Q: How does a small helical binder hold on to a surface where oily side chains are mixed with charges and exposed loop backbone? Burying nonpolar groups generally helps, but polar groups stripped of water need new partners. The target is an ASCH domain-containing protein from Leptospira, and the binder is a 68-residue minibinder.

Target sequence: MILSFRKYIQYLGPTSFKEKILAGEKIHSIRRDEKDRWRSGRKIQMAYGVRTKYYECFASPLCSGAEKIKIKWTGRDYKLPLGSIPEIFIEGKKLSYEECEELSQNDGFESFSDFCIYFDHDFEGKIIHWTEKRYSK

Starting binder: MSESEKKHLEKIMKHQVLKELAEIKERNGGKLSEETIRSVAEEYAEGYKPFLDVSTDELVDEIRKFYR

The two are predicted to dock like this:
């Protein structure tokens, strides 16, 4: 099953996600998965330029599992300090600030602030894993 | 609040200022007035004031550098 990656994110610049995945620095991806299609044993075809002439499949690991994630910005005002910090829940458990930094770096962002620049909206989906790392047990 | 959390607040505040101004600019045919820049900068600087030491004037100067 194809998993597409961005080479560039507005306001953040180049992602280097291929390089980070190959180096073992990006160890998961966060996607919508309403139909629970990502599960242990599913082949992940990691690609740039899907449906373009620049298509590049750069890795094909096995999915090792998925964890539910919810990012909640509802009621936040960006013009106030608390409005710049969303609530993040993995399998229903709220993360601490330090856990949010860990999640962000494991997803290939340099910091939680960079993660929040990309995930600047309410989100519900899955952490798609291809290592043994888990946030819930 | 930790220094890491303050750096987060500052980075997100500056990003949201630029994003809001970009949206206003698009709605106004690619134009931003000085009054609009100052109004948006003031709202964010005042809202973050307990935690950040960035004044309205400093934020306006950074906005001007971005659009130079």
């Amino acid at each position: 099953m194809i998993l597409s990656f961005r080479k560039y994110i507005q306001y953040l610049g180049p992602t280097s996600f291929k390089e980070k995945i190959l180096a073992g620095e990006k160890i998961h991806s966060i996607r919508r998965d309403e139909k629970d299609r990502w599960r242990s044993g599913r082949k992940i075809q990691m690609a740039y330029g899907v449906r373009t002439k620049y298509y590049e499949c750069f890795a094909s690991p096995l999915c090792s599992g998925a964890e539910k994630i919810k990012i909640k910005w509802t009621g936040r005002d960006y013009k106030l300090p608390l409005g710049s910090i969303p609530e993040i829940f993995i399998e229903g458990k709220k993360l601490s600030y330090e856990e949010c930094e860990e999640l962000s770096q494991n997803d290939g962002f340099e910091s939680f602030s960079d993660f929040c620049i990309y995930f600047d909206h309410d989100f519900e989906g899955k952490i798609i894993h291809w290592t043994e790392k888990r946030y819930s047990k | 609040m930790s220094e890491s959390e303050k750096k987060h607040l500052e980075k997100i505040m500056k990003h949201q200022v630029l994003k809001e101004l970009a949206e206003i600019k698009e709605r106004n045919g690619g134009k931003l007035s000085e009054e609009t820049i100052r109004s948006v900068a003031e709202e964010y600087a005042e809202g973050y004031k307990p935690f950040l030491d960035v004044s309205t004037d400093e934020l306006v100067d950074e906005i001007r550098k971005f659009y130079r």

A: It has to match shape and polarity together. Every structure and binding outcome discussed here is computed, not measured.

Q: Binder Ile12, on the first helix, touches target Ser84 and Ser113. Binder Tyr48, on the second, lies along target loop residues 78 to 81 and Ser84, hydrogen bonding to the Tyr78 backbone. Does Ile12Arg/Tyr48Phe strengthen binding?

A: No, predicted binding gets far weaker, and the binder finds no reliable placement. Burying a charge or removing a bonding hydroxyl could each be costly.

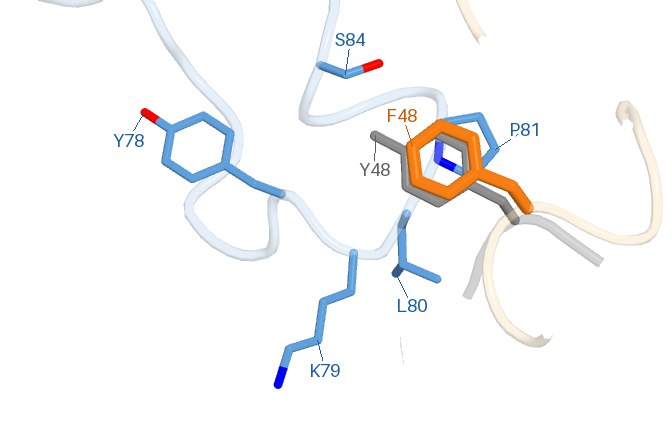
Binder change Tyr48Phe, with the old side chain gray, the new one orange, and target residues including Tyr78 and Pro81 blue. Here and below, any dashes link polar atoms that lie close in one sampled model; the text counts only contacts that most of the models share.

Q: On the first helix, His15 touches target Tyr11 and Ile117, and Gln16 touches target Tyr78. Should His15Ala/Gln16Leu bind worse than the starting design?

A: Yes, it should bind far worse. No dependable complex emerges, though alanine plausibly leaves a gap where the ring sat.

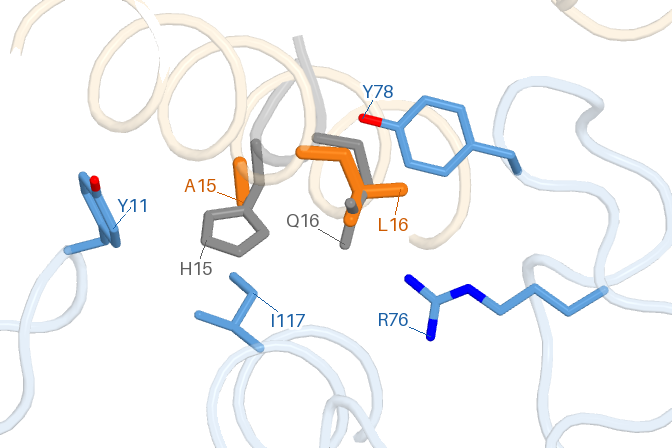
His15Ala/Gln16Leu near target Tyr11, Tyr78 and Ile117.

Q: Binder Tyr44, a helical turn from Tyr48, meets the same target loop at Tyr78 and Lys79. Is Tyr44Val/Tyr48Leu deleterious?

A: Yes, it is predicted to be deleterious. Val44 keeps only target Tyr78, Leu48 keeps only target Pro81, and binder Glu20 loses its salt bridge to target Lys79. Thinner coverage of that loop may be what hurts this candidate.

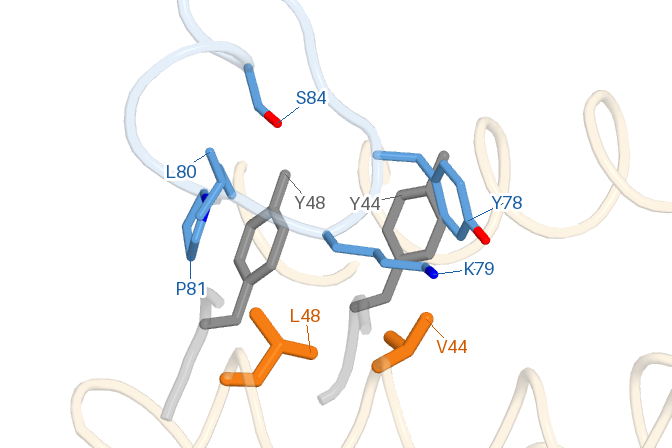
Tyr44Val/Tyr48Leu beside target Tyr78, Lys79 and Pro81.

Q: What happens with Glu20Ile/Tyr44Phe, which replaces that salt-bridging glutamate on the first helix and the tyrosine beside target Tyr78 and Lys79?

A: Predicted binding gets weaker, and the binder's position is uncertain. Isoleucine cannot pair with the lysine's charge, but the missing tyrosine hydroxyl could also matter.

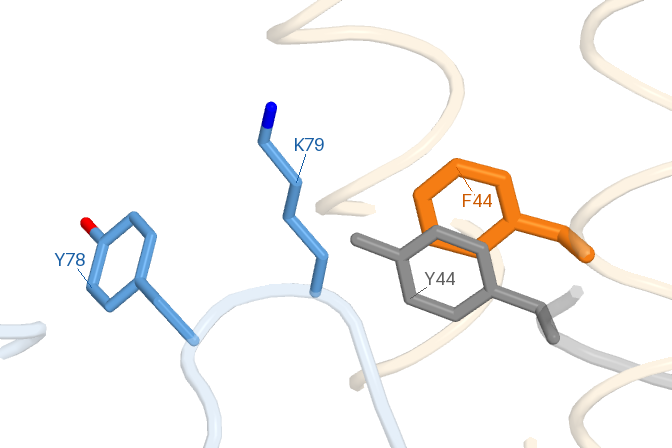
Tyr44Phe beside target Tyr78 and Lys79.

Q: Binder Leu9 touches target Pro81 and Ile85, while binder Lys11 lies against target Ser113 and Ile117 and pairs with Asp114. Claim: Leu9Phe/Lys11His and the starting design bind about equally. True or false?

A: False; the candidate is predicted to bind worse. Phe9 adds target Ser84, and His11 keeps the same neighbors but swaps the salt bridge for a hydrogen bond. Losing the charge pair may outweigh the added contact.

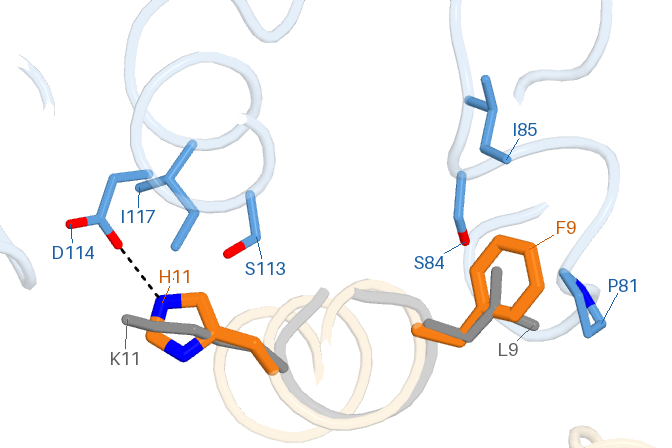
Leu9Phe/Lys11His near target Pro81, Ile85 and Asp114.

Q: Binder Ser4, early in the first helix, grazes target Tyr97, and binder Gln16 rests on target Tyr78. Does Ser4Ile/Gln16Ile strengthen binding?

A: No, modelled binding gets weaker. Ile4 has no lasting contact, Ile16 only brushes target Ser84, and the salt bridge from binder Glu20 disappears. Extra hydrophobicity probably offers little when it finds nothing to cover.

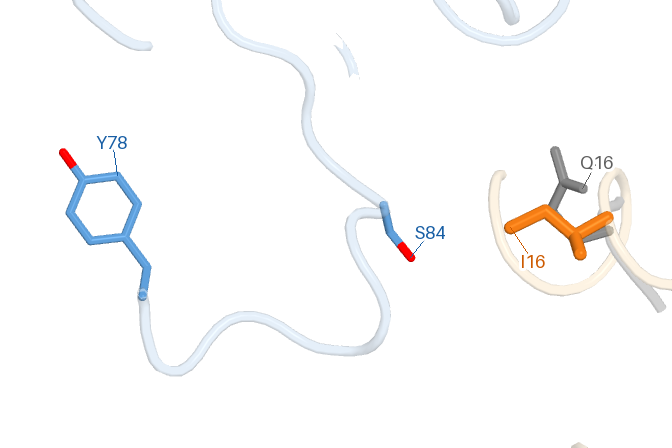
Gln16Ile near target Tyr78 and Ser84.

Q: Ser4Lys/Ile12Met replaces the serine near target Tyr97 and the isoleucine against target Ser84 and Ser113. Should it bind worse than the starting design?

A: No, it should bind better, and both changes carry forward. Lys4 rests against target Tyr97, while Met12 keeps both serines and reaches target Cys116 and Ile117. Its flexible, unbranched chain may fit that nonpolar patch, although either change could supply the gain.

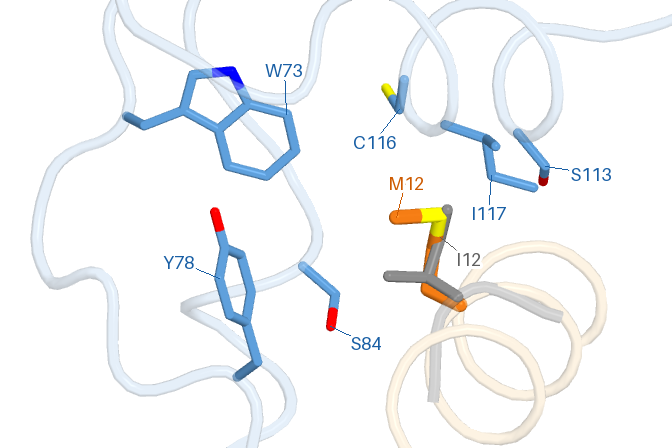
Ile12Met among target Ser84, Ser113, Cys116 and Ile117.

Q: Binder His15 touches target Tyr11 and Ile117, and Gly47, on the binder's second helix, skims target Lys79 and Pro81. Is adding His15Tyr/Gly47Ile deleterious?

A: No, it is predicted to be advantageous, giving a new best design so far. Tyr15 keeps both neighbors and hydrogen bonds to target Asp120, while Ile47 just brushes target Pro81. Binder Gln16 shifts from target Tyr78 to the Leu82 backbone, and binder Leu18 meets target Tyr11, though the Glu20 salt bridge goes. Tyrosine's longer reach is a plausible cause, but it is not isolated.

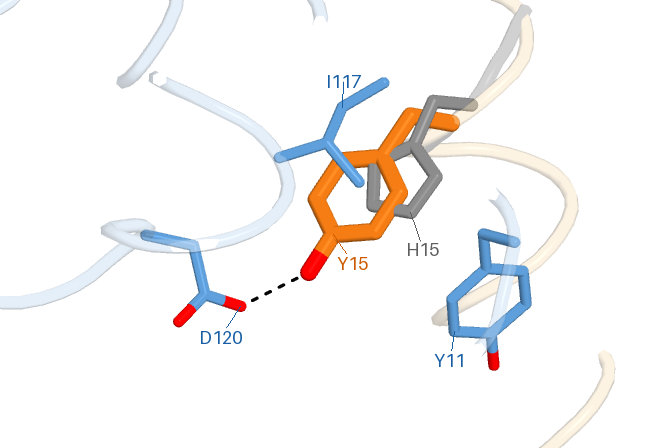
His15Tyr beside target Tyr11, Ile117 and Asp120.

Q: Binder His8 hydrogen bonds to the target's Ser84 backbone amid Ile85, Tyr97, Phe112, Ser113 and Cys116. Binder Met12 touches target Ser84, Cys116 and Ile117. What happens with His8Val/Met12Trp?

A: Predicted binding gets far weaker. Val8 retains only target Ile85 and Tyr97, and Trp12 meets target Trp73, Ser84 and Asp120. Valine cannot replace the hydrogen bond, and tryptophan may be too bulky for methionine's place.

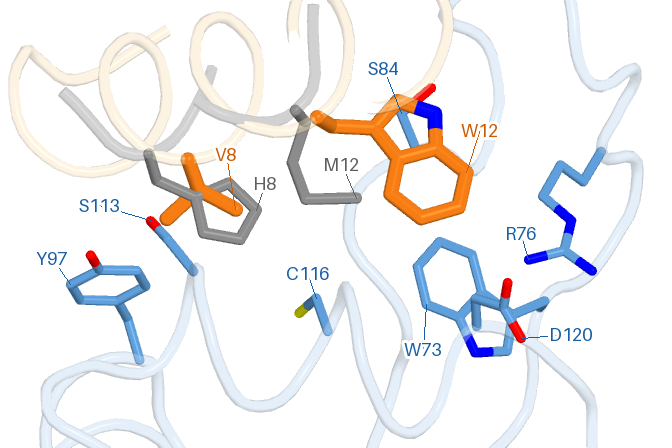
His8Val/Met12Trp among target Trp73, Ser84, Tyr97 and Cys116.

Q: Binder Lys19 forms a salt bridge with target Asp120, and Phe51, in a binder loop, covers target Lys79, Leu80 and Pro81. True or false: Lys19Thr/Phe51Ile binds about as well as the best design so far?

A: False; it is expected to bind far worse. Thr19 merely grazes target Tyr11, and Ile51 holds only target Pro81. The lost charge pair and reduced loop coverage may both contribute.

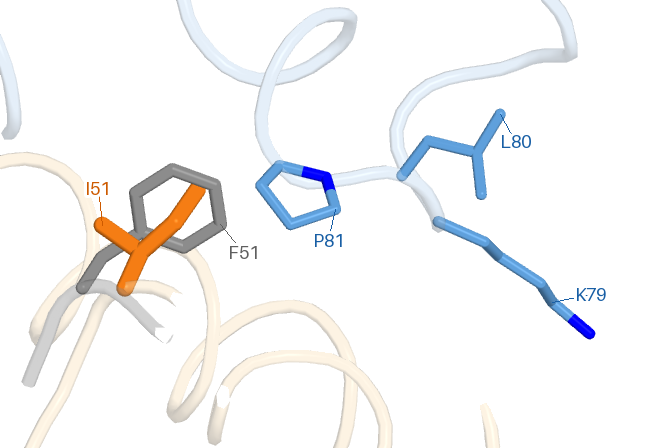
Phe51Ile beside target Lys79, Leu80 and Pro81.

Q: With binder Met12 against target Ser84, Cys116 and Ile117, and binder Leu18 against target Tyr11, does Met12Asn/Leu18Phe strengthen binding?

A: No, computed binding gets far weaker, with no trustworthy arrangement of the pair. Short, polar asparagine seems ill suited to the nonpolar patch, though the larger ring could also interfere.

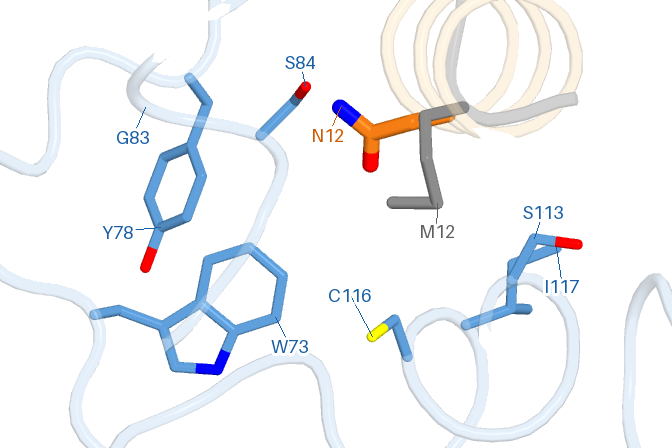
Met12Asn among target Ser84, Cys116 and Ile117.

Q: Binder Leu9 now touches target Ile85, and binder Tyr15 spans target Tyr11, Ile117 and Asp120. Should Leu9Asn/Tyr15Leu bind worse than the best design so far?

A: Yes, far worse in the prediction, which leaves the docking unresolved. Making a nonpolar contact polar and removing the hydroxyl that bonds to target Asp120 are both likely costs.

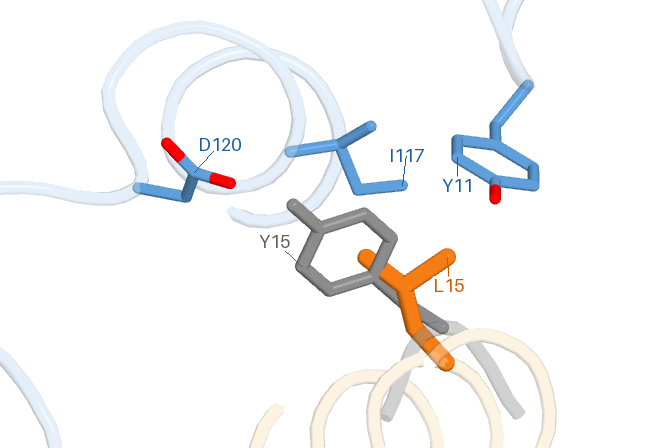
Tyr15Leu beside target Tyr11, Ile117 and Asp120.

Q: Met12Ile/Ser55Pro replaces the methionine on target Ser84, Cys116 and Ile117, plus a binder loop serine with no stable target contact. Is it deleterious?

A: Yes, it is predicted to be strongly deleterious. Ile12 reaches only target Ser84, and Pro55 gains no lasting contact. This fits a need for methionine's reach, although proline could also distort the binder's loop.

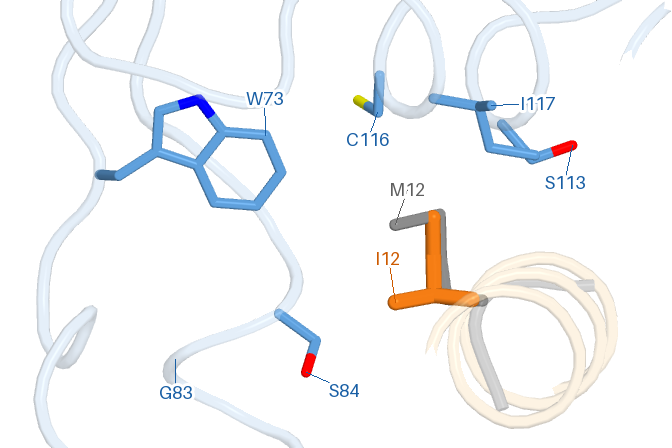
Met12Ile among target Ser84, Cys116 and Ile117.

Q: Binder Lys4 now pairs with target Glu98, and Ala22, farther along the first helix, skims target Tyr11. What happens with Lys4Arg/Ala22Met?

A: Predicted binding is roughly unchanged, so the candidate is not kept. Arg4 preserves the salt bridge and leans on target Tyr97, while Met22 only brushes target Gln10 and Tyr11. One positive charge apparently substitutes for another.

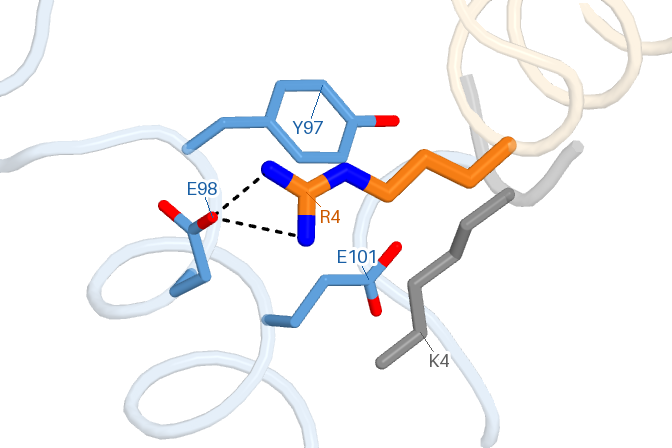
Lys4Arg near target Tyr97, Glu98 and Glu101.

Q: Met12Val/Leu18Tyr changes the methionine reaching target Cys116 and Ile117 and the leucine on target Tyr11. Claim: it and the best design so far bind about equally. True or false?

A: False; predicted binding is far worse, and no clear binding geometry emerges. Valine is probably too short for the patch, though a ring at binder position 18 again clouds the cause.

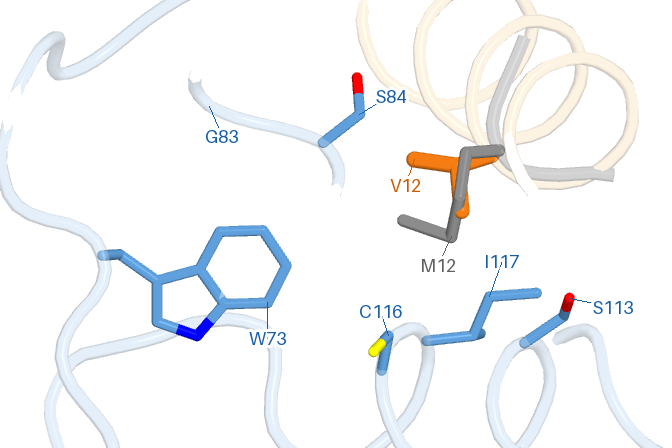
Met12Val among target Ser84, Cys116 and Ile117.

Q: Met1, at the binder's tip, grazes target Leu80, and binder Tyr48 now rests only on target Pro81. Does Met1Phe/Tyr48Ser strengthen binding?

A: No, modelled binding stays about the same, and neither change is kept. Phe1 brushes target Ile85, Ser48 brushes target Leu80, and binder Leu9 picks up target Pro81. The tyrosine may matter less now that it covers little of the loop.

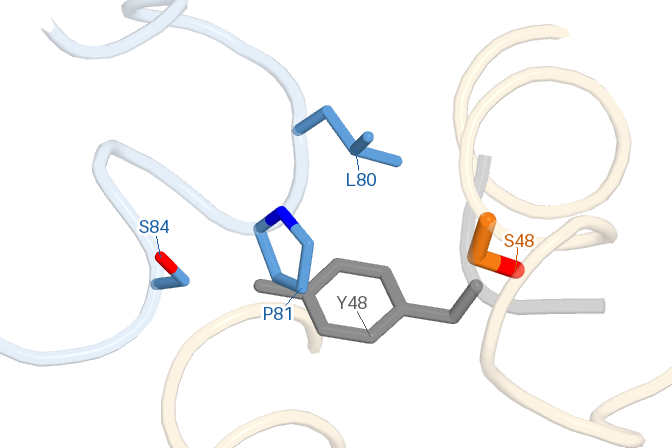
Tyr48Ser beside target Leu80, Pro81 and Ser84.

Q: Given binder Lys19's salt bridge to target Asp120 and binder Tyr48's contact with target Pro81, should Lys19Arg/Tyr48Leu bind worse than the best design so far?

A: Yes, it should bind worse. Both new residues keep those partners, so their own contacts do not explain it. Elsewhere, binder Leu9 leaves target Ile85 for Pro81 and binder Phe51 loses target Leu80, suggesting a shifted fit.

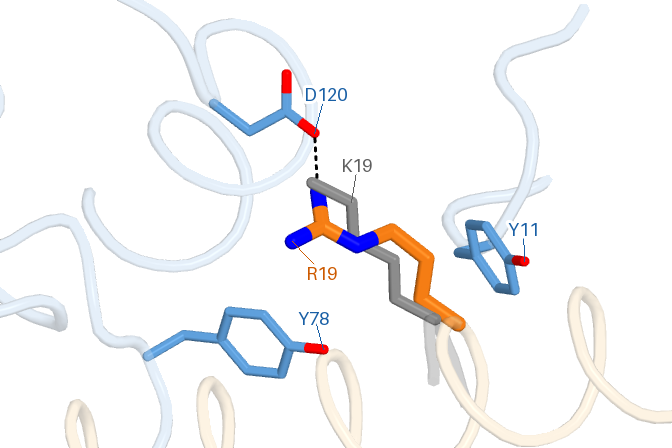
Lys19Arg near target Tyr11, Tyr78 and Asp120.

Q: Binder Lys4 pairs with target Glu98, and Phe66, on the binder's third helix, touches target Tyr11. Is Lys4Ser/Phe66Tyr deleterious?

A: No, it is predicted to be advantageous, and both changes carry forward. Ser4 trades the salt bridge for a backbone hydrogen bond to target Tyr97, while Tyr66 stays on target Tyr11. An exposed salt bridge may be worth little, but these contacts do not clearly explain the gain.

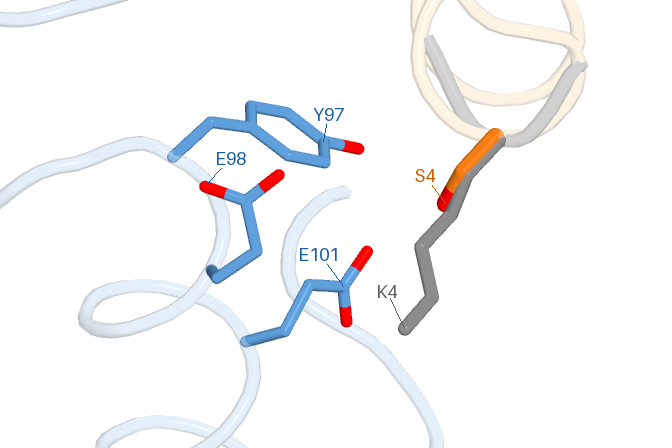
Lys4Ser near target Tyr97, Glu98 and Glu101.

Q: Binder Ser4 has that backbone bond to target Tyr97, and Ala45, on the second helix, has no regular target partner. What happens with Ser4Lys/Ala45Leu?

A: Predicted binding gets weaker. Lys4 keeps the backbone bond, Leu45 finds no partner, and binder Tyr48 loses a contact with target Ser84. The larger leucine might disturb the binder's helices, or serine might suit this design better; the contacts do not settle it.

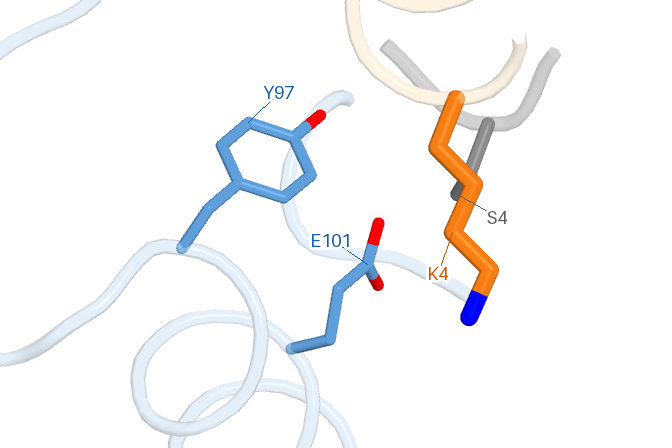
Ser4Lys near target Tyr97 and Glu101.

Q: Which design comes out best overall?

A: The one carrying Ile12Met/His15Tyr/Gly47Ile/Phe66Tyr, with position 4 back at serine. It is predicted to bind far better than the start, and its interface is modelled with confidence.

Final binder: MSESEKKHLEKMMKYQVLKELAEIKERNGGKLSEETIRSVAEEYAEIYKPFLDVSTDELVDEIRKYYR

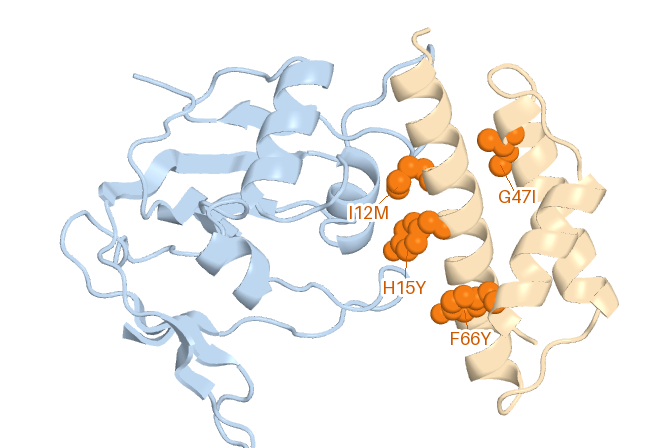
The whole final complex, with the target pale blue, the binder pale orange and side chains that differ from the start as orange spheres.

Q: What does this target want from a binder?

A: The predictions favor a first helix that combines close nonpolar fit with well-placed polar groups. Binder His8 bonds to the target's Ser84 backbone, binder Leu9 covers target Ile85, and a long, flexible Met12 reaches target Cys116 and Ile117. Binder Tyr15 offers a ring to target Tyr11 and Ile117 and a hydroxyl to Asp120, while lysines at binder positions 11 and 19 pair with target Asp114 and Asp120.

Around that core, binder Gln16 bonds to the backbone of target Leu82 and Gly83. Binder Ile47, Tyr48 and Phe51 gather around target Pro81, although Tyr48 appears replaceable in some settings, and binder Leu18 and Tyr66 cover target Tyr11.

The predictions disfavor candidates with charged, short, branched or very bulky residues at position 12, those that remove the rings at 8, 15 or 51, and those that replace Lys11 or Lys19. Because the changes come in pairs, each single-position preference is an inference. Together they favor side chains with the reach to cover the target's nonpolar patches while keeping its nearby polar groups paired.